# Editing a minibinder against a YkgJ family cysteine cluster protein

Target, a YkgJ family cysteine cluster protein from the PVC group: MKHSSSLPWYKKGLHFSCTECGKCCTGAPGFVLISEQEIQEMAHFLEISVKNFKKLYIKKRNNQTFLIEKKSPEGYSCVFFRDKKCTVYSARPSQCRLYPFWPENLLSRQTWEQAANFCEGITCKGAVFSQEKIDEMKEIQMQTNEHYVVNE

Starting minibinder: GIKVNLKNLKMILEPLIDYEKDPKIKKKLKKFYKYVKKRAKRNEISKEELEEIKSFVKEVASVLDMFIKMAFMRLLAHRVPKLFKLIFMN

A model of the two together, with the target as the first chain:
Amino acid sequence: MKHSSSLPWYKKGLHFSCTECGKCCTGAPGFVLISEQEIQEMAHFLEISVKNFKKLYIKKRNNQTFLIEKKSPEGYSCVFFRDKKCTVYSARPSQCRLYPFWPENLLSRQTWEQAANFCEGITCKGAVFSQEKIDEMKEIQMQTNEHYVVNE
Amino acid sequence: GIKVNLKNLKMILEPLIDYEKDPKIKKKLKKFYKYVKKRAKRNEISKEELEEIKSFVKEVASVLDMFIKMAFMRLLAHRVPKLFKLIFMN
Repeated sequence: MKHSSSLPWYKKGLHFSCTECGKCCTGAPGFVLISEQEIQEMAHFLEISVKNFKKLYIKKRNNQTFLIEKKSPEGYSCVFFRDKKCTVYSARPSQCRLYPFWPENLLSRQTWEQAANFCEGITCKGAVFSQEKIDEMKEIQMQTNEHYVVNE
Repeated sequence: GIKVNLKNLKMILEPLIDYEKDPKIKKKLKKFYKYVKKRAKRNEISKEELEEIKSFVKEVASVLDMFIKMAFMRLLAHRVPKLFKLIFMN
């Protein structure tokens, strides 16, 4: 996975710290992919059986397994977002843990700034993530996306 | 051919069509959806089909409001990652 001779627009790093604002948990449809291992971890965290967790929170379609969402006329929200916080924060699936450092948010400075409308952590003066760390997280999310599509 | 998961592309377009209220934008989404649905049993496309799909993606992204566009881009990257890479990450 060698880069070209040019450096990415985020070569000087980016600021981020999760403020637990919850904006990434609400809005347009998101379809959070979840692995069997992550299902087991979340069920354990919630102190319910894997069978009950799947019945309550999991939808399968086209050989993909993902969390259900709550619908409204104004948008969607994660079923675990209650009282302005994520009730499963410490057991979040990988997709949620890597947010906002996803490939689609990192395409350009403009896409990153647009993501800030949905994430207070991008605009706060949080920790500085180096280019190398950002590339690592982006690549993990990209490989995870490909794995979930092909192997699930 | 070029491997692209057309069943997943079809799947992510469905909620966009359901939530879009502007009839002109809904018509563009339905046209893209019909194109994908006719080809969804295949997971390989020709170079010409790839260029048509790229054109649809760009057209749709240019007219969706930012909220729905962000959802579309997220779903494309996460559910149809090979297509996302071909369009946006050369």

All structures and binding changes here are computed, not measured.

## 1. Binder positions 67 and 77

With isoleucine in place of Phe67 and histidine in place of Ala77, both on helix 4, the mutant ranks far worse. In the parent sequence, Phe67 lies against target Gly27, Ala28 and Phe118, while Ala77 touches target Glu104 and makes a backbone hydrogen bond to Asn145. The mutant cannot be placed reliably on the target, so neither edit can be singled out.

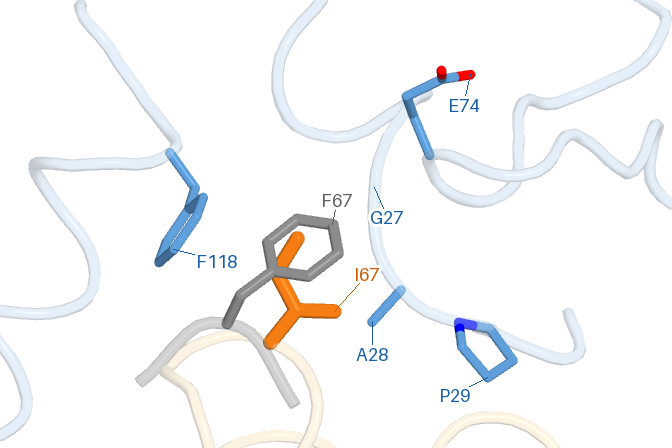
Isoleucine (orange) in place of Phe67 (gray), overlaid on the parent's pose, near target Gly27, Ala28 and Phe118 (blue). Throughout, dashed lines are the polar contacts of just the one model drawn; a bond that most other predictions lack is treated as absent in the text.

## 2. Binder position 67

Glutamate in place of Phe67 makes predicted affinity rise sharply. Glu67 still touches target Phe118 and adds a hydrogen bond to the backbone of target Ala28. Binder Leu16 and Tyr19 gain contacts along that target loop, though binder Lys85 loses target Met142. A polar side chain may suit the loop's backbone better than a bulky ring does. This mutant becomes the parent sequence.

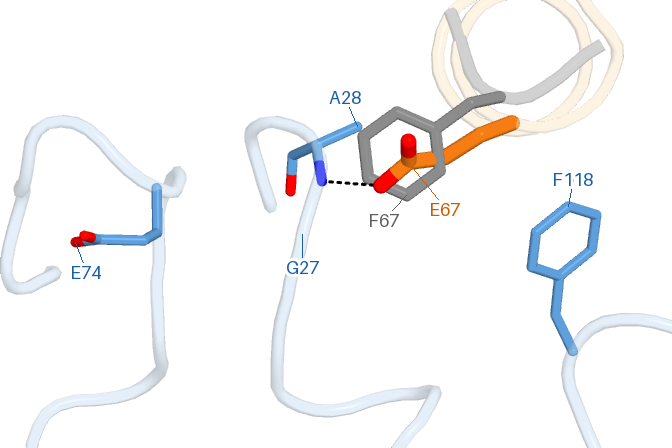
Glutamate in place of Phe67, near target Ala28 and Phe118.

## 3. Binder positions 67 and 79

Serine in place of Glu67, with histidine in place of Arg79, ranks about level with the parent sequence. Ser67 keeps target Phe118 but loses the Ala28 bond. His79, on helix 4, preserves arginine's contacts with target Phe31 and Leu33, trading Gln64 for Phe66. The Ala28 bond may be dispensable, unless histidine offsets its loss. Neither edit is kept.

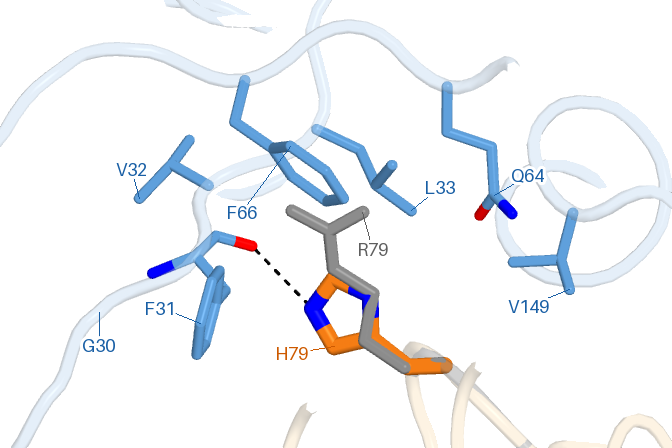
Histidine in place of Arg79, near target Phe31, Leu33, Gln64 and Phe66.

## 4. Binder positions 70 and 77

The mutant with tyrosine in place of Met70 and serine in place of Ala77 ranks better. Tyr70, on helix 4, retains methionine's contacts with target Ala115 and Phe118, gives up Gln114 and hydrogen-bonds to Tyr99. Ser77 adds a hydrogen bond to target Glu104. Each edit supplies a hydroxyl while preserving most of the packing, so either or both could explain the gain. Both enter the parent sequence.

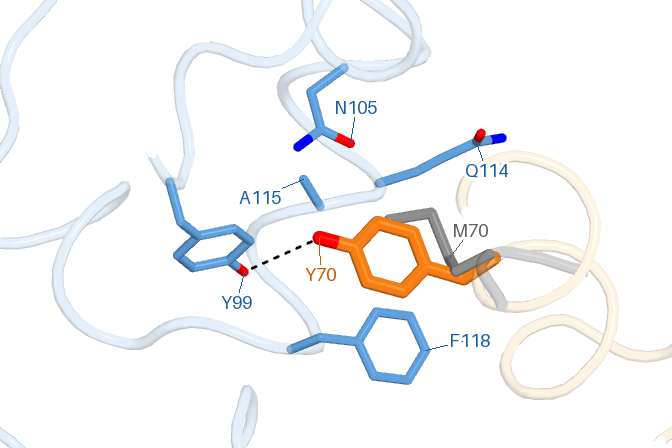
Tyrosine in place of Met70, near target Tyr99, Ala115 and Phe118.

## 5. Binder position 77

Predicted affinity falls with asparagine in place of Ser77. Asn77 keeps the hydrogen bonds to target Glu104 and Asn145 and also touches Pro103, but neighboring binder His78 loses target Gln141. Since the bonds at 77 survive, the larger side chain may simply fit less well. Serine stays.

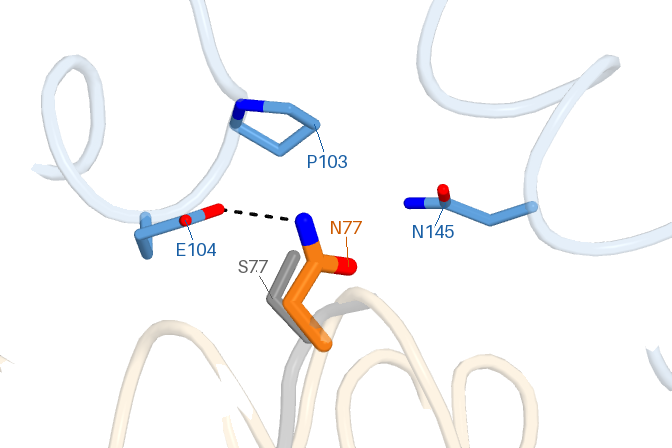
Asparagine in place of Ser77, near target Pro103, Glu104 and Asn145.

## 6. Binder positions 77 and 84

Arginine in place of Ser77, together with threonine in place of Phe84, is computed to be strongly unfavorable. Arg77 touches target Glu104 but forms no salt bridge and loses serine's hydrogen bonds. On helix 5, Phe84 covers target Pro103, Glu104 and Leu107, whereas Thr84 finds no lasting partner. Binder Phe88 also loses target Leu107, and binder Tyr70 its hydrogen bond. Crowding at 77, lost hydrophobic cover at 84, or both may be responsible. The pair is dropped.

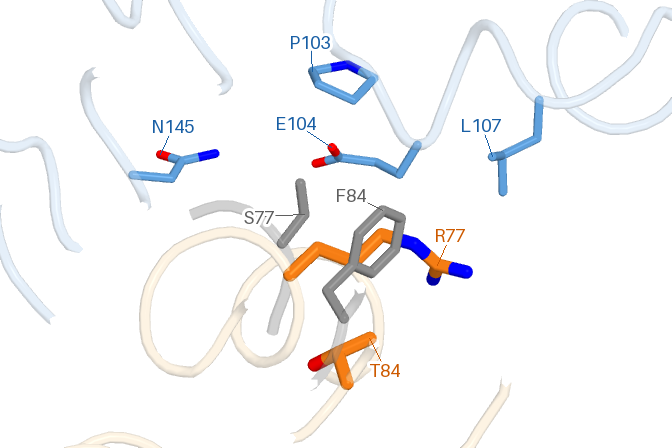
Arginine in place of Ser77 and threonine in place of Phe84, near target Pro103, Glu104, Leu107 and Asn145.

## 7. Binder positions 70 and 71

Given leucine in place of Tyr70 and glycine in place of Ala71, the mutant ranks much worse, and no trustworthy complex emerges. Leucine cannot make tyrosine's hydrogen bond to target Tyr99. Ala71 only grazes target Ala28, but glycine could loosen helix 4. These causes cannot be separated, and the parent sequence stands.

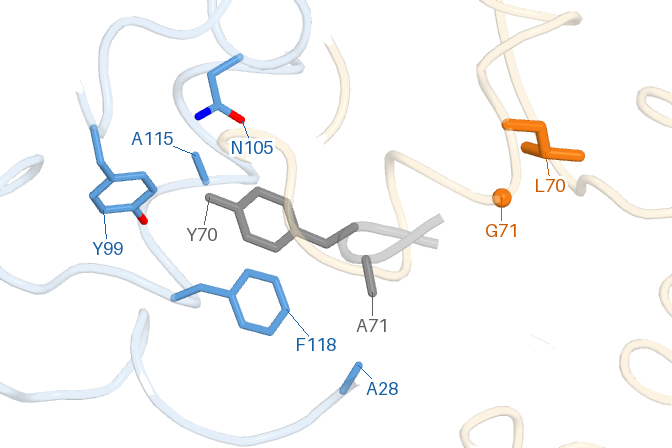
Leucine in place of Tyr70 and glycine in place of Ala71, overlaid on the parent's pose, near target Ala28, Tyr99 and Phe118.

## 8. Binder position 14

Aspartate in place of Glu14, on helix 1, leaves predicted affinity essentially unchanged. The shorter acid still forms the salt bridge to target Arg61. Binder Lys10 no longer sits near that arginine's like charge, with no evident benefit. Glutamate remains.

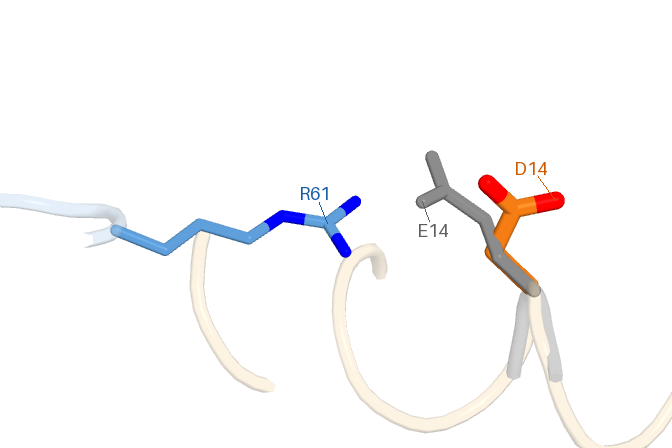
Aspartate in place of Glu14, near target Arg61.

## 9. Binder position 90

Tryptophan in place of Asn90 is computed to be neutral. Neither side chain at the binder's C-terminus makes a persistent contact with the target, so the large ring apparently has nothing to bind. The edit is not adopted.

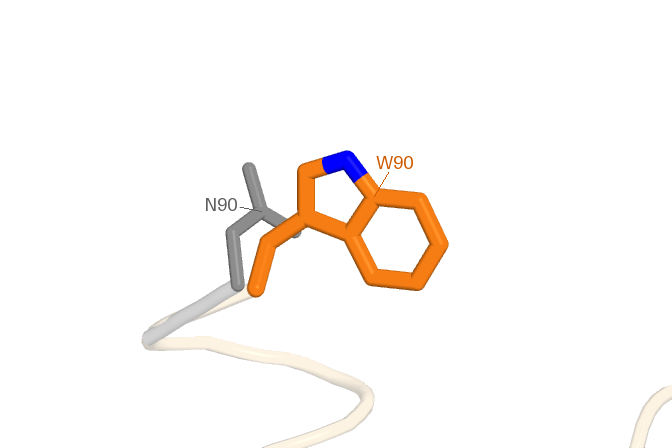
Tryptophan in place of Asn90, with no target residue close enough to show.

## 10. Binder positions 5 and 14

With leucine in place of Asn5 and aspartate in place of Glu14, the ranking hardly moves. Loop residue 5 loses its contact with target Val149, and this time Asp14 misses target Arg61. Binder Asn8 also loses a hydrogen bond to target Gln64. These contacts seem to contribute little, and the parent sequence is retained.

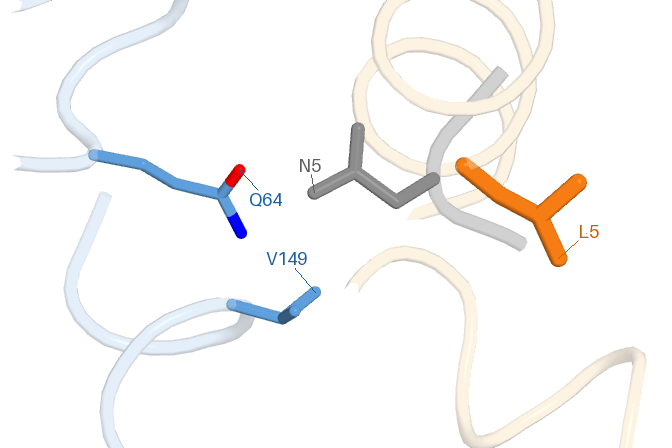
Leucine in place of Asn5, near target Gln64 and Val149.

## 11. Binder positions 19 and 88

Phenylalanine in place of Tyr19, plus tryptophan in place of Phe88, yields no clear change in predicted affinity. On helix 1, Phe19 keeps target Gly27, Ala28 and Tyr76 and adds Gly75, suggesting that the ring matters more than the hydroxyl. On helix 5, Trp88 rests against target Leu107 as phenylalanine does. Neither edit carries forward.

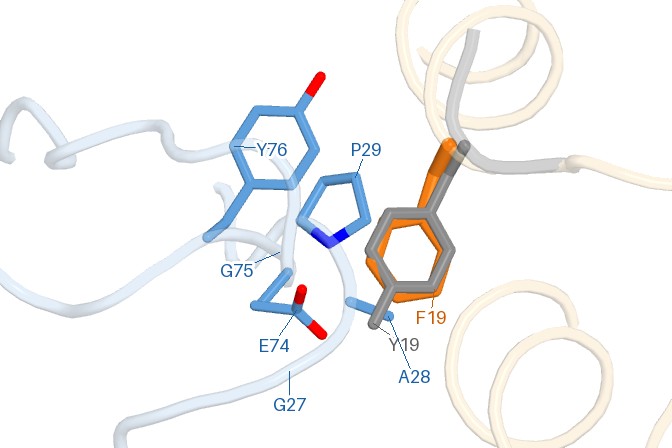
Phenylalanine in place of Tyr19, near target Gly27, Ala28, Gly75 and Tyr76.

## 12. Binder positions 64 and 79

Proline in place of Leu64, combined with leucine in place of Arg79, is computed to be favorable. In this parent sequence, Arg79 consistently touches only target Leu33, whereas Leu79 nestles against Phe31, Leu33 and Phe66, a good hydrophobic match. Loop residue 64 makes no sustained target contact before or after, although proline could stiffen the approach to helix 4. Both edits join the parent sequence, their separate contributions unknown.

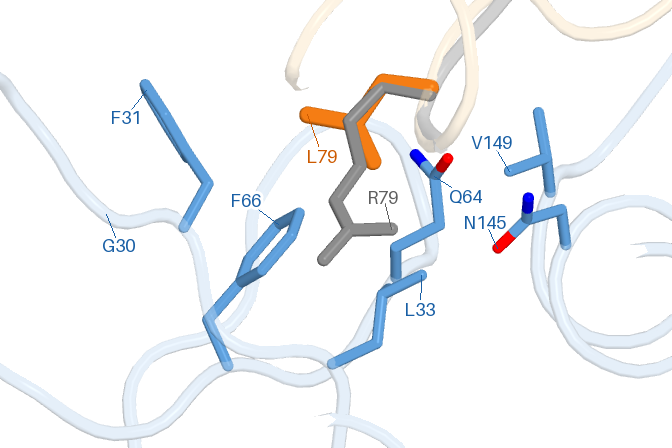
Leucine in place of Arg79, near target Phe31, Leu33 and Phe66.

## 13. Binder position 79

Predicted affinity falls steeply with glycine in place of Leu79, and the binding position becomes uncertain. Glycine has no side chain to cover target Phe31, Leu33 and Phe66, and it may also weaken the helix. Leucine stays.

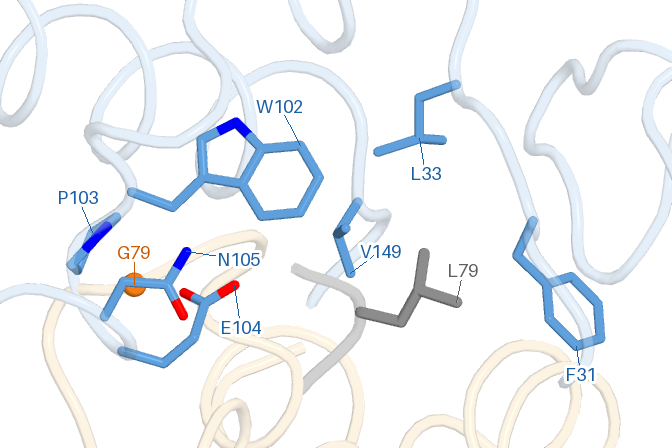
Glycine in place of Leu79, overlaid on the parent's pose, near target Phe31 and Leu33.

## 14. Binder positions 79 and 84

The mutant carrying tyrosine in place of Leu79 and arginine in place of Phe84 ranks worse. Tyr79 loses target Leu33 but hydrogen-bonds to Gln95 and the Phe31 backbone. Arg84 merely brushes target Glu104 and Leu107. Binder Ser77 loses its hydrogen bonds, and binder Tyr70 switches from target Tyr99 to Asn105. The new polar contacts apparently cannot make up for these losses, though neither edit is isolated. Both are discarded.

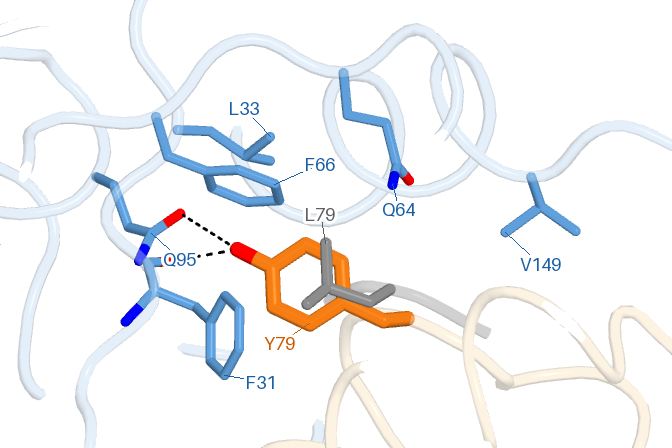
Tyrosine in place of Leu79, near target Phe31, Leu33, Phe66 and Gln95.

## 15. Binder positions 14 and 74

Arginine in place of Glu14, with alanine in place of Arg74, ranks about the same as the parent sequence. The salt bridge to target Arg61 disappears. On helix 4, Ala74 keeps target Trp102 but loses arginine's contact with Glu104 and its hydrogen bonds to the Pro29 and Gly30 backbone. Binder Tyr70, Met73 and His78 gain contacts that may compensate. Neither edit is kept.

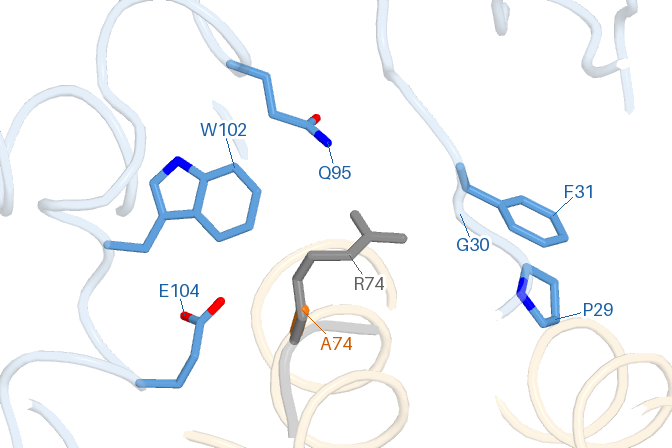
Alanine in place of Arg74, near target Pro29, Gly30, Trp102 and Glu104.

## What this target wants from a binder

The best design is mutant 12, which ranks far better than the start and has a confidently predicted interface. It carries Pro64, Glu67, Tyr70, Ser77 and Leu79.

Final sequence: GIKVNLKNLKMILEPLIDYEKDPKIKKKLKKFYKYVKKRAKRNEISKEELEEIKSFVKEVASVPDMEIKYAFMRLLSHLVPKLFKLIFMN

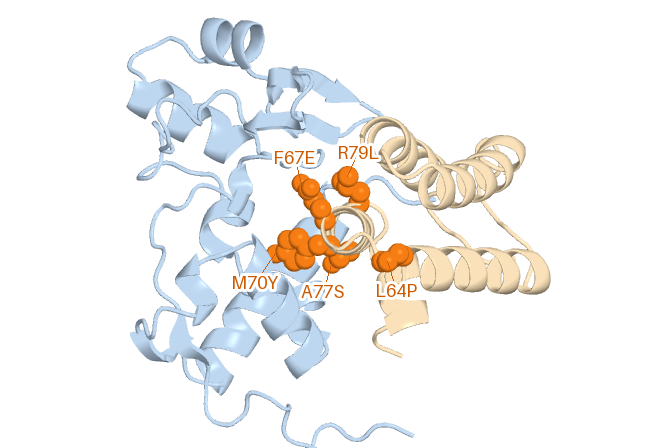
The final complex, with the target pale blue, the binder pale orange and side chains that differ from the start as orange spheres.

The predictions favor an interface centered on binder helix 4. Position 67 prefers a polar side chain beside target Ala28, with glutamate giving the only gain traced to a single edit. Tyrosine at 70 and serine at 77 are favored as a pair, offering hydroxyls to target Tyr99 and Glu104. Leucine at 79, introduced alongside Pro64, suits the hydrophobic patch of target Phe31, Leu33 and Phe66.

On either side, aromatic rings at binder positions 19, 84 and 88 cover the target's Gly27–Ala28 loop and Leu107 surface. Binder His78 sits by target Trp102 and Glu104 but is never varied. Edits at binder positions 5, 14, 74 and 90 make little difference in the combinations tried.

The predictions argue against glycine at binder position 79 and residues larger than serine at 77. With less certainty, because the evidence comes from paired edits, they also discourage glycine at 71 and polar replacements for Phe84.